The target is a short-chain dehydrogenase from Clostridia, or possibly one domain of it. The site spans a helical surface with acidic and hydrophobic side chains, along with neighboring strands and loops.

Target sequence: MSKFEFGIIENFENDKWYSKYEPEKYNCVSVNDDTIDKIMEGYHDELAKIKTYFQTKSQEGRGIDYAGVTLIPPESLEGFLAVIKKANERLKDKELEDLVKKINEAKACGKHIICYGL

The binder is a nanobody that reaches this site with its three loops, CDR1, CDR2 and CDR3.

Starting sequence: QVQLVESGGGLAKPGGSLRLSCVATGTIFKRNVMGWYRQAPGKDRELVAEIDPFGFTRYADSVKGRFTISRDDAKNAVYLQMSDLKSEDTAVYYCNIRGVRVEGGEVVHILYWGQGTRVTVSS

Structure prediction before any mutation:
């Protein structure tokens, strides 16, 4: 299935490896692969400035892993939100509208977002 | 099943150039990152360069400005142009391709490695 899934980790655990595929647990919303590809083609550099973690907090990275699990910490959500909103001004995609709502929810509560790039 | 075949290694003089090639065959991941790693005797394997499907690159600090990675998606190939070679570039160079699957409810990183091509830089 060609999609990315974005959810909220209610109780982030610093030592946990988030390797399990459980999008229902995090109440994920989906963004189809074609839409993600368009965002990456136009905004990869902007996304690459956003601090993230790959699977676990000890694996620091930047941007979203195209082939894996990305954790977006609360301090990075404003930057992530800005990129998604800017992309959706052009794309006008319902799935991105749902993602914006998810990002705002996580930001308001100081939570991590988990992203499955599968 | 992905098979990687490197070529282009060999002997070079300091200041010289080499071009490495790597061709992937088999069931290629739609979303993949291709890269070059190297391992000198007695050292751990280290990243040299990698390139994502959109052409964005990462380089080890030790090779920035001297090495250039590129890819040709039509051929499922990745290349490493090495210029201004130094003795510390002597190593076996490995091509890789990486992606992910869900297996048994787990997100599993899948990496395939080539057999390696030797680069020797000496006077």

All structures and binding verdicts here come from computation, not experiment. Numbering runs sequentially along each chain, without an antibody scheme. Swapped residues always belong to the binder, and the residues they contact belong to the target. Each variant is built on and compared with the baseline, the best design so far.

## Three related side chains

Binder Asp52 hydrogen-bonds to His44, and binder Phe54 lies against Asp37, Met40, Glu41 and Tyr66. Val107 pairs backbones with Ser19 and nestles among Tyr21, Val69, Tyr116 and Leu118. What do Asp52Asn, Phe54Tyr and Val107Ile do?

Predicted binding is about the same, so the baseline stays. Asn52 loses its hydrogen bond, Tyr54 gains one to Asp37, and Ile107 also reaches Lys20. Gains and losses may cancel.

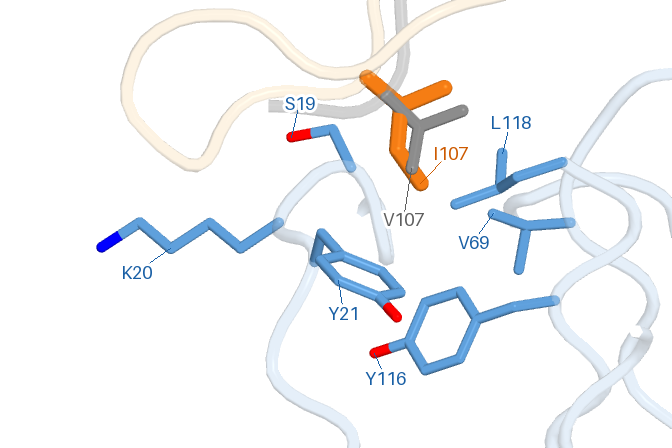
Val107Ile beside target Ser19, Tyr21 and Val69, with the old side chain gray, the new one orange and target residues blue. Only one of the repeated predictions is pictured each time, with dashes for its possible hydrogen bonds; the text follows the consensus of the predictions, so the two can differ.

## Isoleucine and threonine

Arg31 in CDR1 forms a salt bridge with Asp33, rests against Phe4, and hydrogen-bonds to the backbones of Tyr66 and Leu118. Phe56 in CDR2 leans on His44. How does Arg31Ile with Phe56Thr fare?

It is predicted to weaken binding, and no reliable pose emerges. Isoleucine cannot supply arginine's polar bonds and threonine has no ring, so either could be responsible.

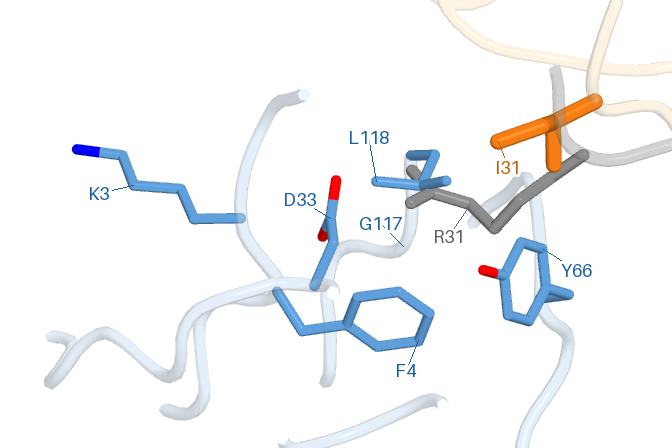
Arg31Ile near target Phe4, Asp33 and Leu118.

## Proline and arginine

Gly105 in CDR3 makes a backbone hydrogen bond with Tyr21. What if Gly105Arg accompanies Phe56Pro, which replaces the ring beside His44?

The variant underperforms in silico, with its placement uncertain. Proline restricts the backbone, and glycine allows turns that arginine resists, so either loop may be distorted.

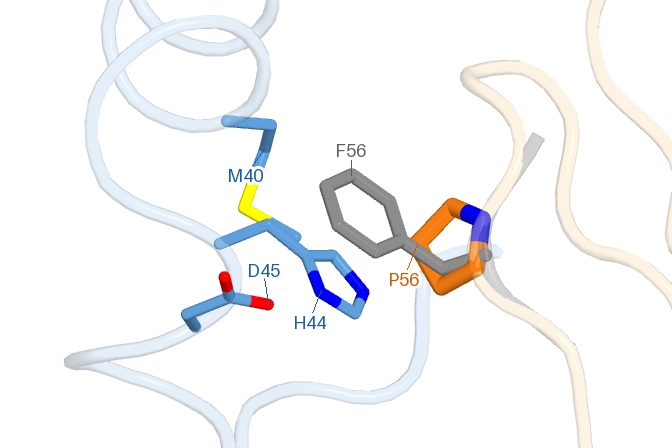
Phe56Pro near target Met40 and His44, with the variant laid onto the baseline pose.

## Positions 31 and 102

Arg31 pairs with Asp33, while Val102 in CDR3 touches Tyr21. Where do Arg31Thr and Val102Phe lead?

They are expected to reduce affinity, and the model finds no dependable arrangement. Threonine is short and uncharged, which probably costs the salt bridge, and the new ring may crowd Tyr21.

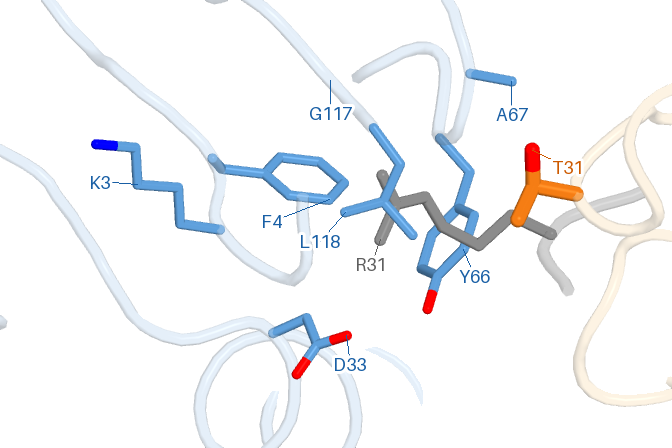
Arg31Thr near target Asp33, Tyr66 and Leu118.

## Tyrosine, methionine and asparagine

Phe56 meets His44, Val102 meets Tyr21, and Val107 sits in the hydrophobic patch around Val69. What follows from Phe56Tyr, Val102Met and Val107Asn?

Predicted binding weakens, and the pose is unresolved. A polar amide in a greasy patch makes Asn107 a reasonable suspect, though it is not tested alone.

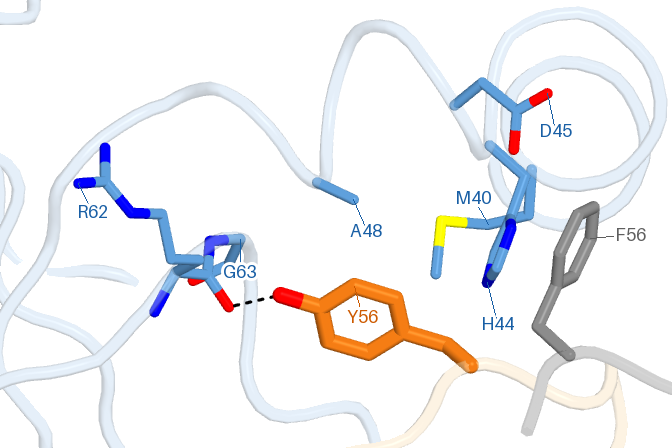
Phe56Tyr near target Met40, His44 and Arg62.

## The two CDR2 rings

Binder Phe54 covers Asp37, Met40, Glu41 and Tyr66, with Phe56 nearby on His44. What happens with Phe54Pro and Phe56Tyr?

The pair is predicted to strengthen binding and becomes the baseline. Pro54 keeps all but Glu41 of its partners, while Tyr56 adds Met40 and a hydrogen bond to the Arg62 backbone. Binder Arg31 gains Ala67 and Gly117, though binder Lys30 loses its salt bridge to Asp33. Proline may stiffen the loop in a useful shape, but the credit cannot be divided.

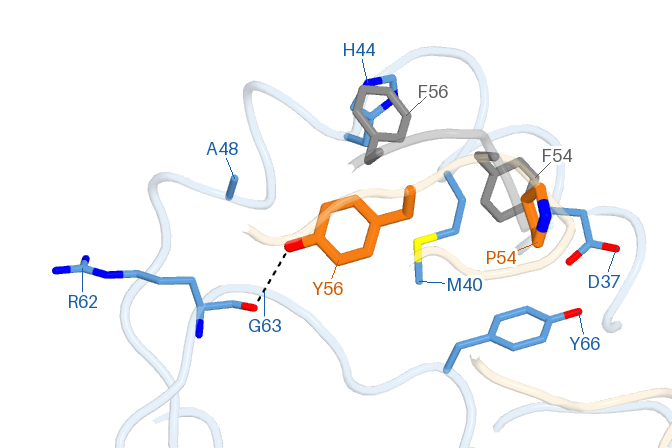
Phe54Pro and Phe56Tyr beside target Asp37, Met40, His44 and Tyr66.

## Tryptophan and leucine

Arg31 bridges to Asp33 from among Phe4, Tyr66 and Leu118, and His109 in CDR3 hydrogen-bonds to Gln55. How do Arg31Trp and His109Leu compare?

The variant underperforms badly in silico and has no trustworthy pose. Extra hydrophobic surface seems a poor exchange for these polar links.

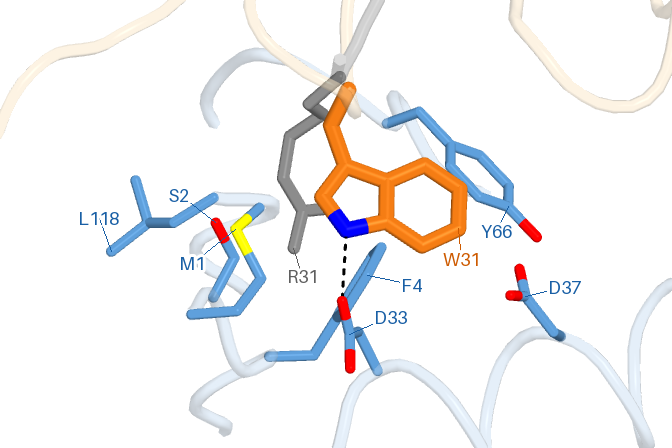
Arg31Trp near target Phe4, Asp33 and Tyr66.

## A swap in each loop

Arg31 holds Asp33, Tyr56 contacts Met40, His44 and Arg62, and Val107 lies against Tyr21, Val69 and Leu118. What about Arg31Thr, Tyr56His and Val107Leu?

Affinity is expected to fall sharply, and the binder cannot be placed with confidence. The missing charge at 31 is again a likely cause, although the other swaps also reshape contacts.

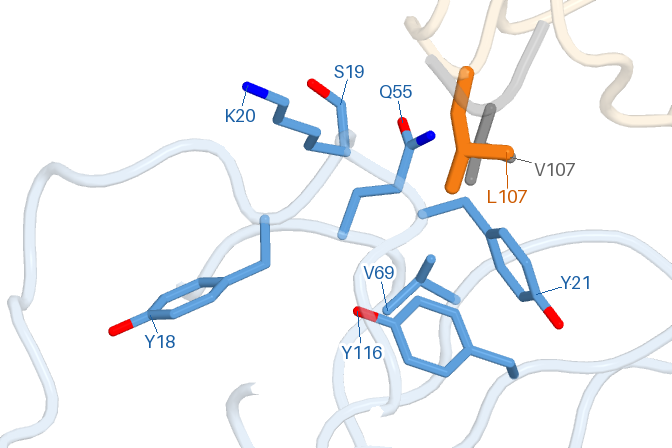
Val107Leu near target Ser19, Tyr21 and Val69.

## Positions 53 and 56

Pro53 rests on Tyr66, and Tyr56 bonds to the Arg62 backbone while touching Met40 and His44. What is the effect of Pro53Lys with Tyr56Phe?

They are expected to enhance affinity, and both carry forward. Lys53 still lies on Tyr66. Phe56 gives up the hydrogen bond but adds Leu47 and Ala48, suggesting that a plain ring settles more fully into this hydrophobic surface. Lysine may contribute too.

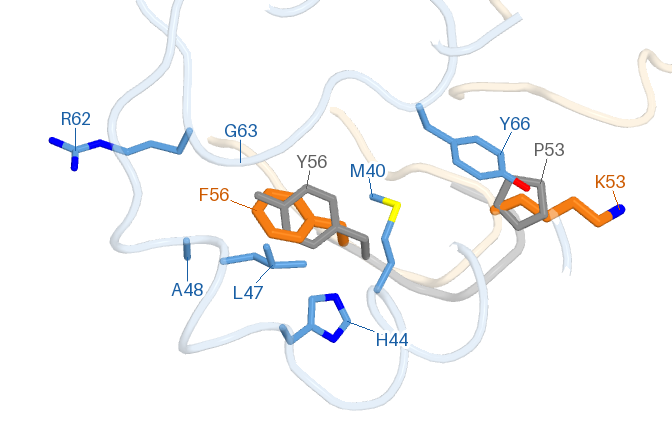
Tyr56Phe and Pro53Lys beside target His44, Leu47, Ala48 and Tyr66.

## Moving an aromatic ring

Arg31 still pairs with Asp33, and Phe56 now spans Met40, His44, Leu47 and Ala48. What comes of Arg31Tyr and Phe56Leu?

The variant is predicted to weaken binding greatly, with no settled pose. Tyrosine cannot form the salt bridge, and leucine probably covers the helix less well than a flat ring.

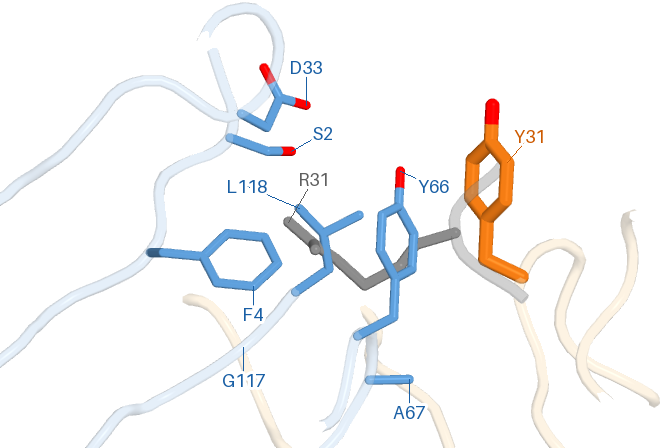
Arg31Tyr near target Phe4, Asp33 and Leu118.

## Lysine, serine and alanine

Besides its salt bridge, Arg31 bonds to the Tyr66 and Leu118 backbones. Gly99 grazes Ala67, and Val100 contacts Ala67 and Leu118. How do Arg31Lys, Gly99Ser and Val100Ala fare?

This variant outperforms the baseline in silico and replaces it. Lys31 keeps the salt bridge and the Leu118 bond, loses the Tyr66 bond, and lies against Asp33. Ser99 only brushes Ala67, and Ala100 lets go of Leu118. The retained charge likely explains why lysine is tolerated, but the contacts do not clearly explain the gain.

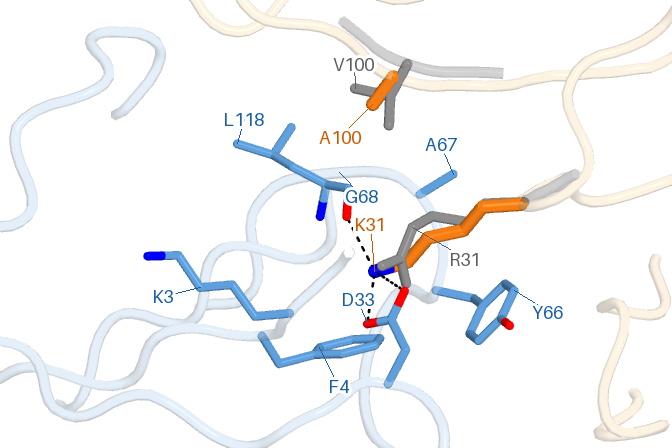
Arg31Lys and Val100Ala beside target Asp33, Ala67 and Leu118.

## Around target Tyr66

Binder Asn32 skims Tyr66, Asp52 now rests on it, and Phe56 covers the helix from Met40 to Ala48. What do Asn32Ser, Asp52Asn and Phe56Tyr bring?

They are expected to reduce affinity. Ser32 and Asn52 keep the same partner, and binder Val33 joins them, but Tyr56 loses Met40 and Ala48. Binder Arg58 also loses its bonds to the Arg62 and Ile64 backbones. The hydroxyl may shift CDR2 in this setting, though an earlier baseline accommodated it.

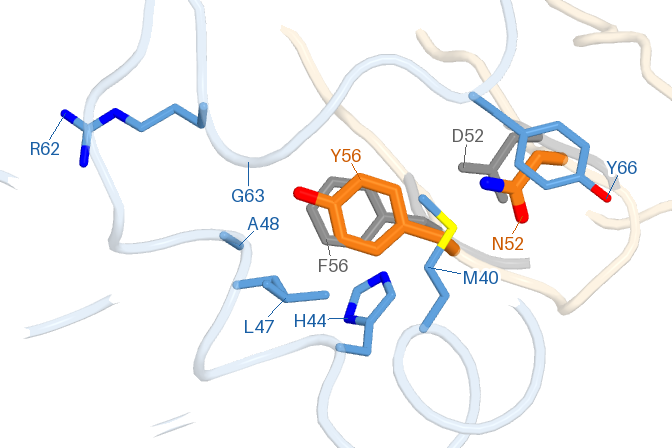
Phe56Tyr and Asp52Asn beside target His44, Leu47 and Tyr66.

## Glutamate and methionine

Lys31 pairs with Asp33, and Val102 touches Tyr21 and Leu118. What happens under Lys31Glu and Val102Met?

Predicted binding weakens steeply, and no convincing pose remains. Glutamate would face the like charge of Asp33, so repulsion is a plausible cause, though methionine may share the blame.

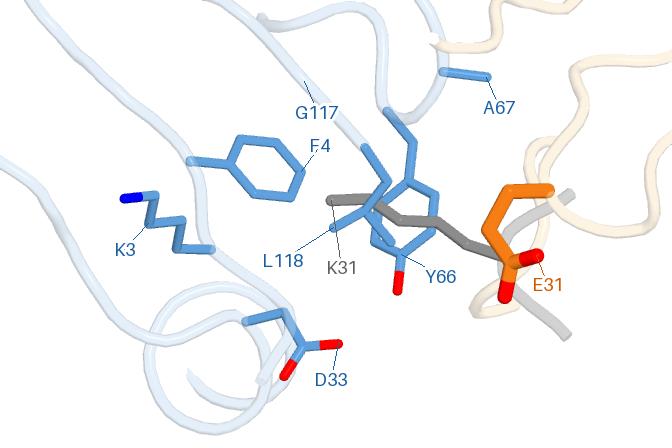
Lys31Glu near target Phe4, Asp33 and Leu118.

## Aromatics at 56 and 58

Phe56 lies along the helix, while Arg58 rests on the target's Phe54 and bonds to the Arg62 and Ile64 backbones. How does Phe56Trp with Arg58Phe do?

It underperforms in silico. Trp56 gains Arg62 and a bond to the His44 backbone but loses Leu47, and Phe58 merely rests on Arg62. Binder Thr57 and Arg98 also lose hydrogen bonds, to His44 and Ala67 respectively. The lost polar links probably outweigh the new contacts.

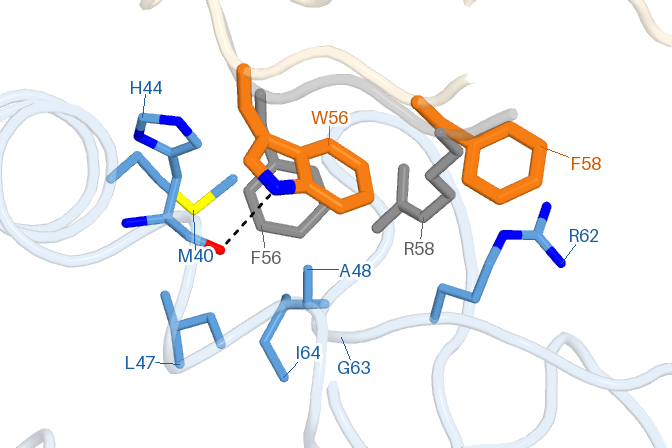
Phe56Trp and Arg58Phe beside target His44, Arg62 and Ile64.

## Two leucines and a glutamate

Pro54 contacts Asp37, Met40 and Tyr66, Arg101 hardly reaches Leu118, and Gly105 pairs backbones with Tyr21. What results from Pro54Leu, Arg101Glu and Gly105Leu?

The variant is expected to reduce affinity greatly. Leu54 adds Glu41, Glu101 stays peripheral, Leu105 keeps the backbone bond, and binder Glu106 gains a salt bridge to Lys20. However, binder Val102 loses Leu118 and His109 loses a bond to Ala67. These shifts hardly explain so large a drop, which may reflect altered loop shapes.

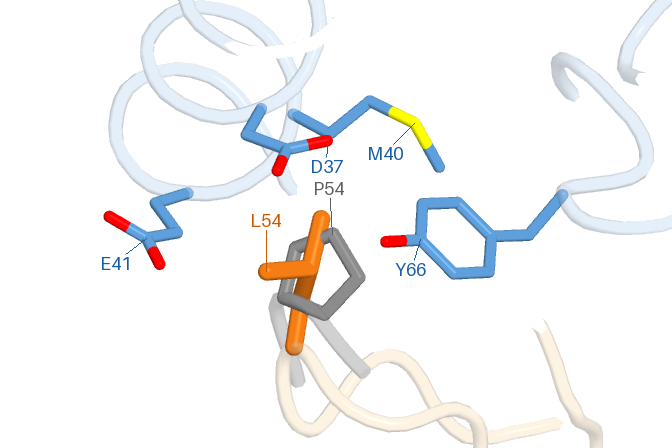
Pro54Leu beside target Asp37, Met40, Glu41 and Tyr66.

## Positions 52, 58 and 102

Asp52 sits on Tyr66, Arg58 bonds to the Arg62 and Ile64 backbones, and Val102 meets Tyr21 and Leu118. What about Asp52Ile, Arg58His and Val102Asp?

The variant falls far behind in silico, its pose undetermined. Histidine lacks arginine's reach, and aspartate puts charge against a hydrophobic surface, so several causes are possible.

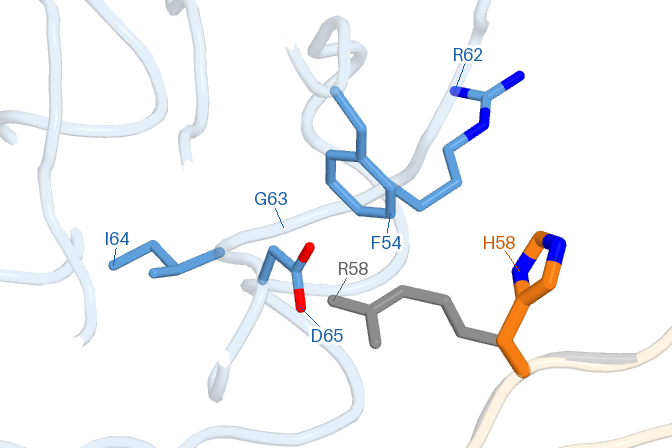
Arg58His near target Phe54, Arg62 and Ile64, with the variant laid onto the baseline pose.

## Leucine and aspartate

Pro54 touches Asp37, Met40 and Tyr66, whereas Ser99 just brushes Ala67. How do Pro54Leu and Ser99Asp turn out?

They are predicted to weaken binding markedly. Leu54 loses Asp37, Asp99 stays marginal, and binder Thr57 and Arg58 lose hydrogen bonds to His44, Arg62 and Ile64. Proline may help position CDR2, although added negative charge near an acidic site could also hurt.

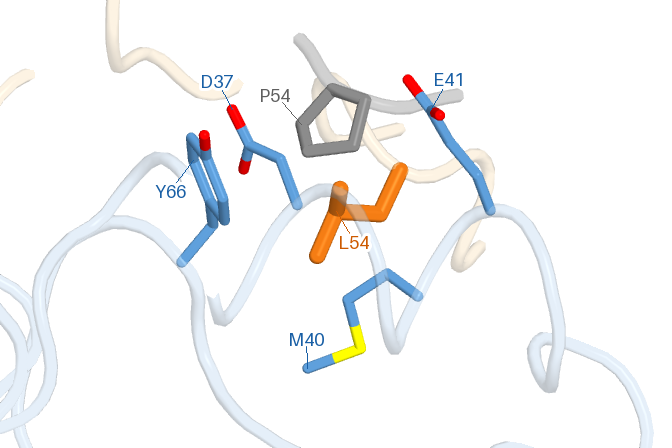
Pro54Leu near target Asp37, Met40 and Tyr66.

## Two hydroxyls in CDR3

Ala100 touches Ala67, and His109 bonds to that residue's backbone. What do Ala100Thr and His109Ser do?

Expected affinity declines. Thr100 adds Leu118, but Ser109 makes no lasting contact. Serine is probably too short to replace histidine's hydrogen bond.

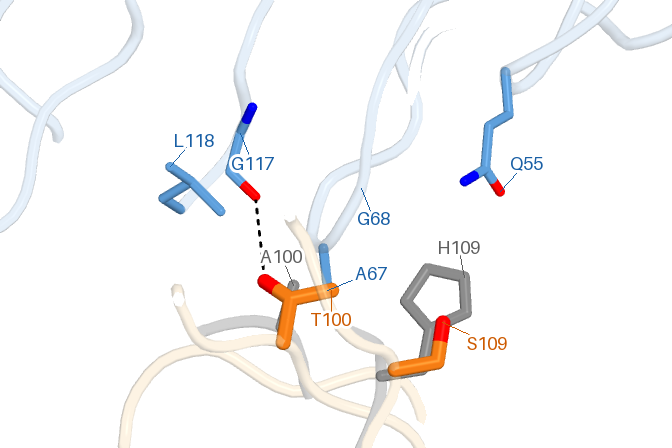
Ala100Thr and His109Ser near target Ala67 and Leu118.

## What the target asks of a binder

The best design carries Arg31Lys, Pro53Lys, Phe54Pro, Gly99Ser and Val100Ala, with Phe56 restored. It far outperforms the start in silico, and its modelled interface is confident.

Final sequence: QVQLVESGGGLAKPGGSLRLSCVATGTIFKKNVMGWYRQAPGKDRELVAEIDKPGFTRYADSVKGRFTISRDDAKNAVYLQMSDLKSEDTAVYYCNIRSARVEGGEVVHILYWGQGTRVTVSS

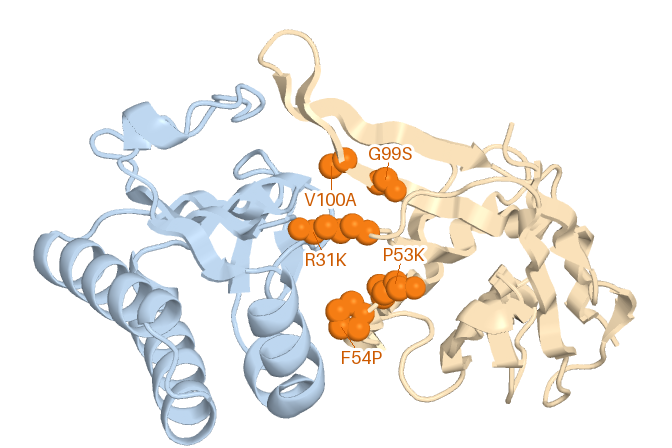
The final complex, with the target pale blue, the binder pale orange and side chains that differ from the start as orange spheres.

Because swaps come in groups, individual preferences remain inferences. In CDR1, the predictions favor a long, positive side chain at 31 facing target Asp33. Every variant without one fares worse.

In CDR2, they favor proline at 54 against target Met40 and Tyr66, and phenylalanine at 56 across His44, Leu47 and Ala48. Binder Asp52 and Lys53 rest on Tyr66, Thr57 bonds to His44, and Arg58 reaches the backbones of Arg62 and Ile64.

In CDR3, they favor small residues at 99 and 100, and compact hydrophobic ones at 102 and 107 against target Tyr21 and Leu118. Binder Gly105 and Val107 pair backbones with Tyr21 and Ser19, Arg98 bridges to Asp65, and His109 bonds to Ala67.

The predictions argue against neutral or acidic residues at 31, nonaromatic ones at 56, leucine at 54, acidic or amide side chains in the hydrophobic CDR3 patch, and trading away the hydrogen bonds of Arg58 or His109.